Student: What is the target, and where does the binder sit on it?

Tutor: It is the UPF0225 protein MARSALSMR5_03943. The site combines strands and loops, with acidic residues alongside aromatic and other nonpolar ones.

Student: The target sequence is: MAPEITPDDCPCGSRQPYSTCCEPCHQGKPASSPEALMRSRYSAFVLNLTDYLKATWHTSTRPQDLDLTEAPKWVSLQVLSSDEGEHEGTVHFRALYRAGGGWGYLEENSRFVRDDERWYYVSGDTREGTLKPGRNESCPCGSGRKYKACCL

The starting binder, a 124-residue nanobody, is: QWQLVESGGGLVQAGGSLRLSCTASGRDISTYTMGWYRQTAGNEREWVAYITLAGITNYADSVKGRFTISRDNAKNTVYLQMNSLKPEDTAVYYCAAGEGILRKLIDADEVDSWGQGTPVTVSS

Predicted structure:
């Protein structure tokens, strides 16, 4: 049986407490890898940490503004693979969100660069779509419970 | 039936301000990236701004710092606040929508639905 999500779990889905996973990055510690940065940025989207998101965006691609007040609810993150070079890195992930009465996903091959000993998000190639979970399938939220007994 | 209806256009003097609104009916904008384009006579539609569902906003270089896009999903409406208007901002302004949480509306081929347009004239 997969362990249940606890209130202290990091939003990024690492199954570690927020305080030992993404919070140090949100407090100023440089992310140790492209994957660590990506997880910390996902958690920042969940927690509405707009200053952190802008500060970790590479200046070449940083949006002019970031307004999360109408953003959908992000519910899970799955890191599919990552690759770390000396000055560049990639992360392939799939994130699920809930908007209106349905489910959507974002899948991205994200690119990162290291500058002055810190990783920055640059850009990514994205795919998007909708998700219609079966009642007896694992819940998209990542709890390990069946959809009908969790988020249905 | 999905419709996007713009309002708030008109005549304004250079240096003035206008606020455009685009209200959707038939579908909920809560699953769409929303944006604005504009068109002058004899030219293709030019991208102005977008706001993704995820909250990322970007502007064309010609309007950065002067225009602000925002959305209110409860009112099914997207706005374009236009400040410090110049005669070169004169155009018909079109609301644009593209389904997807990170759909960027810089390429008109990415636009799923267009509004009918609202004219804006900036006099010198």
């Amino acid at each position: 049986m997969a362990p249940e999500i606890t209130p202290d779990d990091c939003p990024c889905g690492s199954r570690q407490p927020y305080s030992t996973c993404c919070e140090p990055c949100h407090q100023g510690k440089p992310a140790s890898s492209p994957e660590a940065l990506m997880r910390s940025r996902y958690s920042a989207f969940v927690l509405n940490l707009t200053d952190y998101l802008k500060a970790t965006w590479h200046t070449s691609t940083r949006p002019q503004d970031l307004d999360l007040t109408e953003a959908p609810k992000w519910v899970s993150l799955q890191v599919l693979s990552s690759d770390e070079g000396e000055h560049e890195g990639t992360v392939h992930f799939r994130a699920l969100y809930r908007a209106g009465g349905g489910w959507g996903y974002l899948e991205e091959n994200s690119r990162f660069v290291r500058d002055d000993e810190r990783w920055y998000y640059v850009s990514g190639d994205t795919r998007e779509g909708t998700l219609k979970p079966g009642r007896n399938e694992s819940c998209p939220c990542g709890s390990g419970r069946k959809y009908k007994a969790c988020c249905l | 039936q999905w419709q996007l209806v713009e309002s708030g256009g008109g005549l304004v003097q250079a240096g003035g301000s206008l606020r455009l609104s685009c209200t959707a009916s038939g579908r909920d904008i809560s699953t769409y990236t929303m944006g604005w384009y504009r068109q002058t006579a004899g030219n293709e539609r030019e991208w102005v701004a977008y706001i993704t569902l995820a909250g990322i906003t970007n502007y064309a270089d010609s309007v950065k710092g002067r225009f602000t896009i925002s959305r209110d999903n409860a009112k099914n409406t997207v706005y374009l606040q236009m400040n410090s208007l110049k005669p070169e901002d004169t155009a018909v302004y079109y609301c644009a929508a593209g389904e997807g949480i990170l759909r960027k509306l810089i390429d008109a081929d990415e636009v799923d639905s267009w509004g009918q347009g609202t004219p804006v004239t900036v006099s010198s």

How should I read the comparisons?

Tutor: Every structure and binding effect here is computed rather than measured. Each round compares one swap with the current lead, the best design so far. Numbering runs sequentially along each chain, without an antibody scheme.

Student: Does the I56W variant hold the target more tightly?

Tutor: Seemingly not; its predicted grip loosens greatly. In the binder's CDR2, Ile56 rests against the target's Trp57, Pro63 and Leu66. With tryptophan, no reliable bound arrangement emerges. The large ring probably cannot fit where isoleucine does.

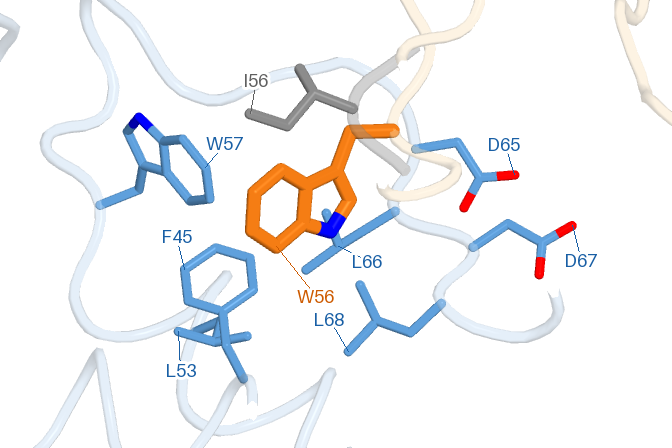
I56W is overlaid on the earlier pose near target Trp57 and Leu66, with the old side chain gray, the new one orange and target residues blue. Each close-up shows one of several predicted models, with close polar atoms joined by dashes; some don't hold up in repeat predictions, and the text doesn't count them.

Student: Would I101R disrupt binding?

Tutor: Yes, the predicted disruption is severe. Ile101 in CDR3 contacts the target's Pro72, Trp74 and Tyr97, while its backbone hydrogen-bonds to target Glu128. The arginine variant cannot be placed with confidence. A long, charged side chain likely suits that nonpolar patch poorly, even with an acid nearby.

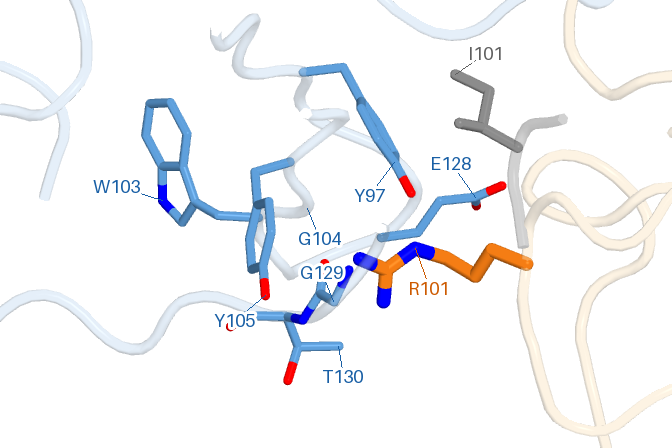
I101R is overlaid on the earlier pose near target Tyr97 and Glu128.

Student: What is the expected outcome of L102I?

Tutor: Binding is likely much impaired. Leu102 in CDR3 meets target Leu106 and makes a backbone hydrogen bond to target Glu128. Isoleucine leaves the binding position uncertain. It is the same size but branches closer to the backbone, so shape may matter as much as greasiness.

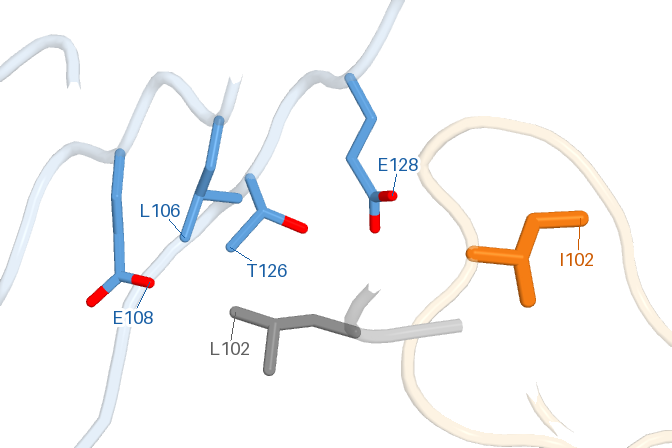
L102I is overlaid on the earlier pose near target Leu106 and Glu128.

Student: In your view, is G55D a gain or a loss?

Tutor: A large loss, by prediction. Gly55 in CDR2 forms a backbone-to-backbone hydrogen bond with target Asp67, and the variant has no dependable pose. Aspartate could repel that acid, or there may be too little room for a side chain.

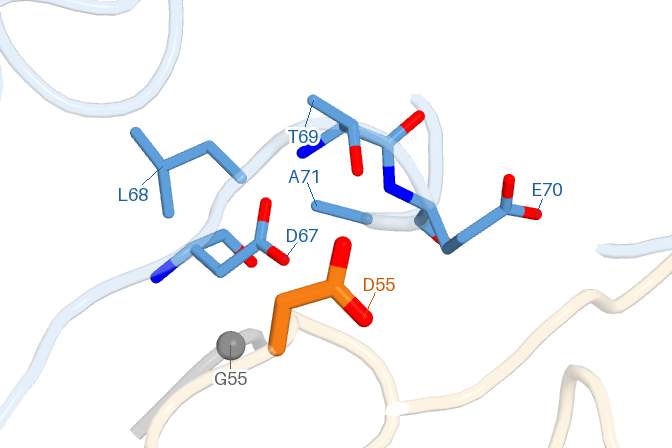
G55D is overlaid on the earlier pose near target Asp67 and Glu70.

Student: Gain, loss or no change from A54V?

Tutor: A predicted gain, and this becomes the current lead. Ala54 in CDR2 only grazes the target's Phe45, Leu68, Ala71 and Pro72, whereas valine settles against Pro72 and Trp74. Its extra methyl groups plausibly fill nonpolar space that alanine leaves open.

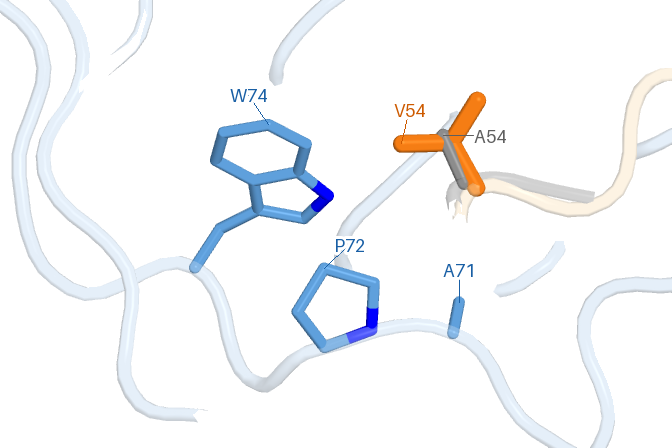
A54V is shown with target Ala71, Pro72 and Trp74.

Student: Would N58S bind better or worse than the current lead?

Tutor: Worse, in the prediction. Asn58 in CDR2 hydrogen-bonds to the backbone of target Gln64, which serine scarcely reaches. The binder's Thr57 also loses its backbone bond to Gln64. Serine seems too short to secure this stretch, and asparagine stays.

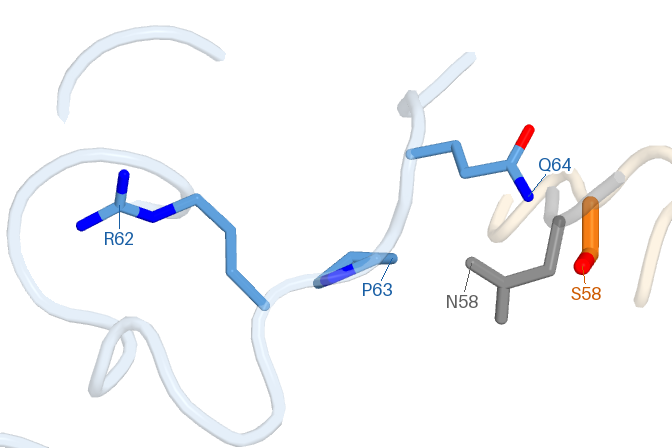
N58S is shown with target Pro63 and Gln64.

Student: Does T57I tighten the hold?

Tutor: Seemingly yes; the predicted grip is far stronger, and the swap joins Val54 in the current lead. This CDR2 position keeps its backbone pairing with target Gln64 and Asp65. Threonine's additional hydrogen bond to the Asp65 backbone gives way to isoleucine packing against that residue. Isoleucine may preserve the extended backbone that beta-branched residues favor while covering more surface.

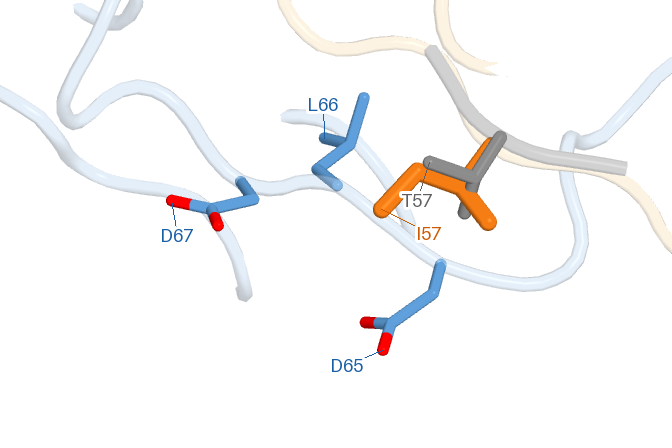
T57I is shown with target Asp65, Leu66 and Asp67.

Student: Would L53F disrupt binding?

Tutor: No, predicted binding looks undisturbed. Leu53 in CDR2 leans on target Pro72. Phenylalanine keeps that contact and adds target Tyr97, but the binder's Asn73 loses a hydrogen bond to target Glu70. These changes may cancel, and the swap is not kept.

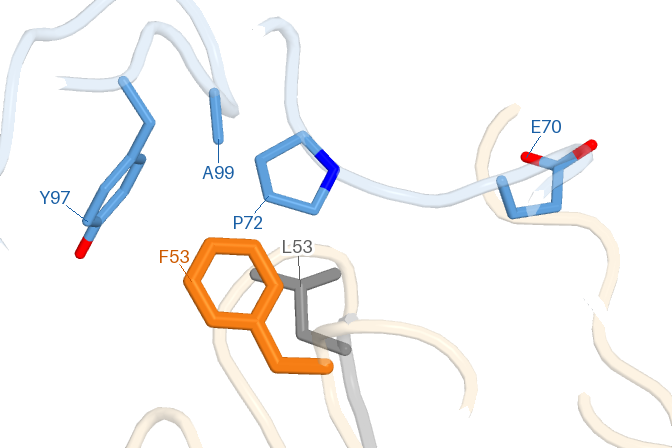
L53F is shown with target Glu70, Pro72 and Tyr97.

Student: What should I expect from L105I?

Tutor: Binding is likely comparable to the current lead, which stays. Neither side chain makes a lasting target contact at this CDR3 position, which may be why the same swap is tolerated here and costly at binder position 102.

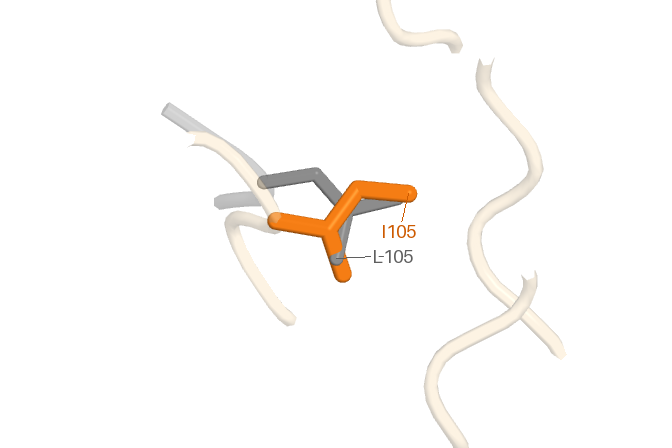
L105I is shown with no target residue close enough to draw.

Student: Do you see G55K as a gain or a loss?

Tutor: A large predicted loss. Lysine lies against target Asp67, but glycine's backbone bond to it disappears. The binder's Asn58 and Tyr59 lose hydrogen bonds to target Gln64, and its Val54 trades target Trp74 for Ala71. A backbone bond gained between binder Arg103 and target Glu128 does not compensate. Since both charges fare badly, glycine's small size or backbone freedom is probably what counts.

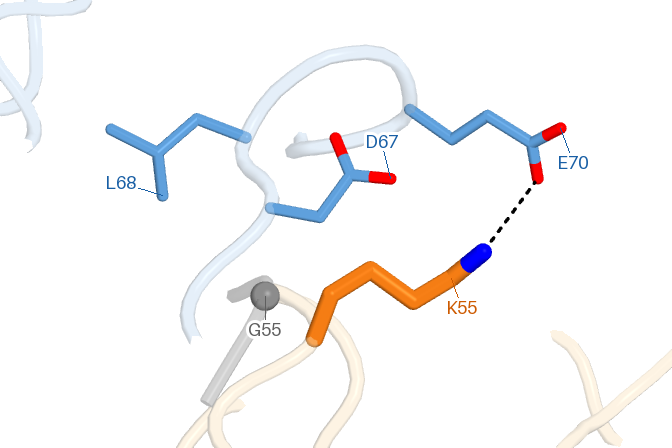
G55K is shown with target Asp67, Leu68 and Glu70.

Student: Gain, loss or no change from L53P?

Tutor: A computed gain, so Pro53 is carried forward with Val54 and Ile57. Where leucine presses on target Pro72, proline only brushes the target's Glu70, Ala71 and Pro72. The contacts do not explain the improvement. Proline restricts the backbone, so it might hold CDR2 in a favorable shape.

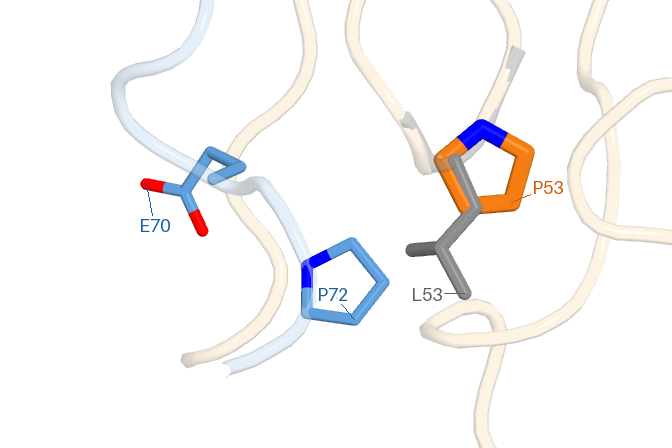
L53P is shown with target Glu70 and Pro72.

Student: With that proline present, would I57T bind better or worse?

Tutor: It is predicted to bind worse, so Ile57 stays. Threonine keeps the backbone bonds to target Gln64 and Asp65, and here it also packs against Asp65, so that contact alone cannot explain isoleucine's advantage. The binder's Val54 loses target Trp74, suggesting that position 57 influences how the loop sits.

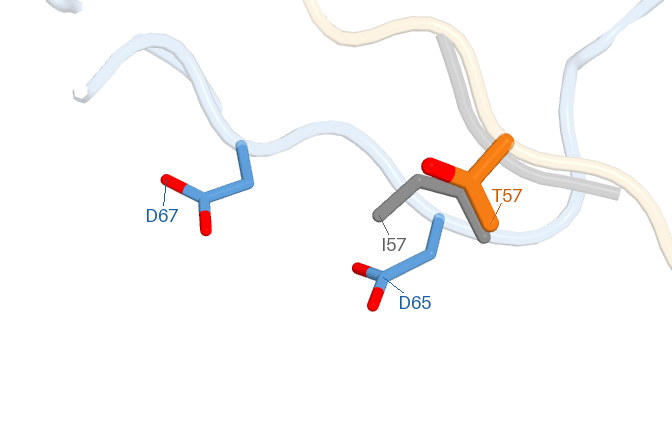
I57T is shown with target Asp65 and Asp67.

Student: Does the P53H variant hold on more tightly?

Tutor: Seemingly not; its modelled grip loosens. Like proline, histidine only skims target Glu70, Ala71 and Pro72. Elsewhere, binder Ile56 gains contact with target Leu66, but binder Ile101 loses target Trp74, and binder Leu102 loses its backbone bond to target Glu128. That would fit an indirect role for proline in positioning the loops.

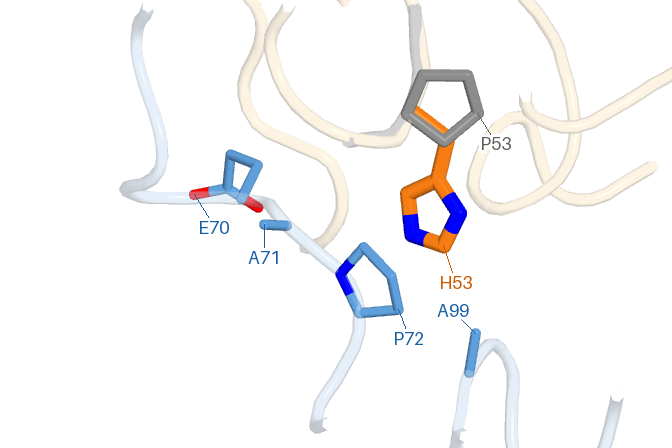
P53H is shown with target Glu70, Ala71 and Pro72.

Student: Would D28T disrupt binding?

Tutor: No, binding is expected to stay about the same, and the current lead stands. Asp28 in CDR1 has only a glancing contact with target Gly100, and threonine has no consistent contact. The binder's Ser30 also loses its hydrogen bond to the Gly100 backbone, suggesting that this edge contributes little.

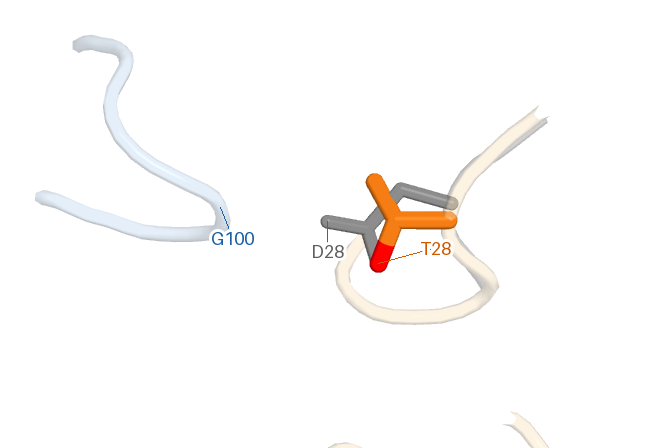
D28T is shown with target Gly100.

Student: What is the expected outcome of I57Y?

Tutor: Binding is likely far weaker than in the current lead. Tyrosine retains the backbone bonds to target Gln64 and Asp65 and extends the packing from Asp65 to Leu66 and Asp67. However, binder Val54 loses the target's Pro72 and Trp74 and meets Phe45 instead. The bulky ring may win local contact at the cost of displacing the loop.

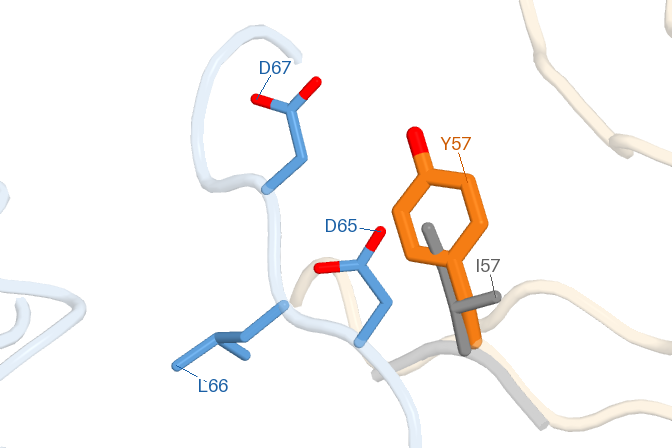
I57Y is shown with target Asp65, Leu66 and Asp67.

Student: Which design ranks best overall?

Tutor: The one carrying L53P, A54V and T57I. It is predicted to bind far better than the start, with a confidently modelled interface. Its sequence is: QWQLVESGGGLVQAGGSLRLSCTASGRDISTYTMGWYRQTAGNEREWVAYITPVGIINYADSVKGRFTISRDNAKNTVYLQMNSLKPEDTAVYYCAAGEGILRKLIDADEVDSWGQGTPVTVSS

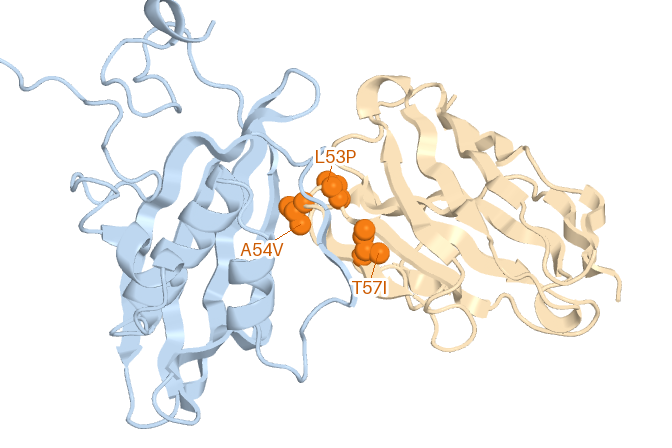
The whole final complex shows the target in pale blue and the binder in pale orange, with side chains that differ from the start as orange spheres.

Student: What does this target want from a binder?

Tutor: The predictions favor a CDR2 whose backbone pairs with the target's Gln64, Asp65 and Asp67. On the binder, that goes with rigid proline at 53, compact nonpolar valine at 54 against target Pro72 and Trp74, glycine at 55, branched isoleucines at 56 and 57, and asparagine at 58 to reach the target backbone.

In CDR3, they favor Ile101 against the target's Trp74 and Tyr97, and Leu102 against target Leu106, with both backbones bonding to target Glu128. Framework residues also meet target Gln64 and Glu70, though no swap tests them.

They argue against charged side chains at binder positions 55 and 101, large aromatics at 56 and 57, histidine in place of Pro53, a shorter side chain at 58 and altered branching at 102. Overall, they favor snug side chains that preserve the backbone pairing and the neighboring nonpolar contacts.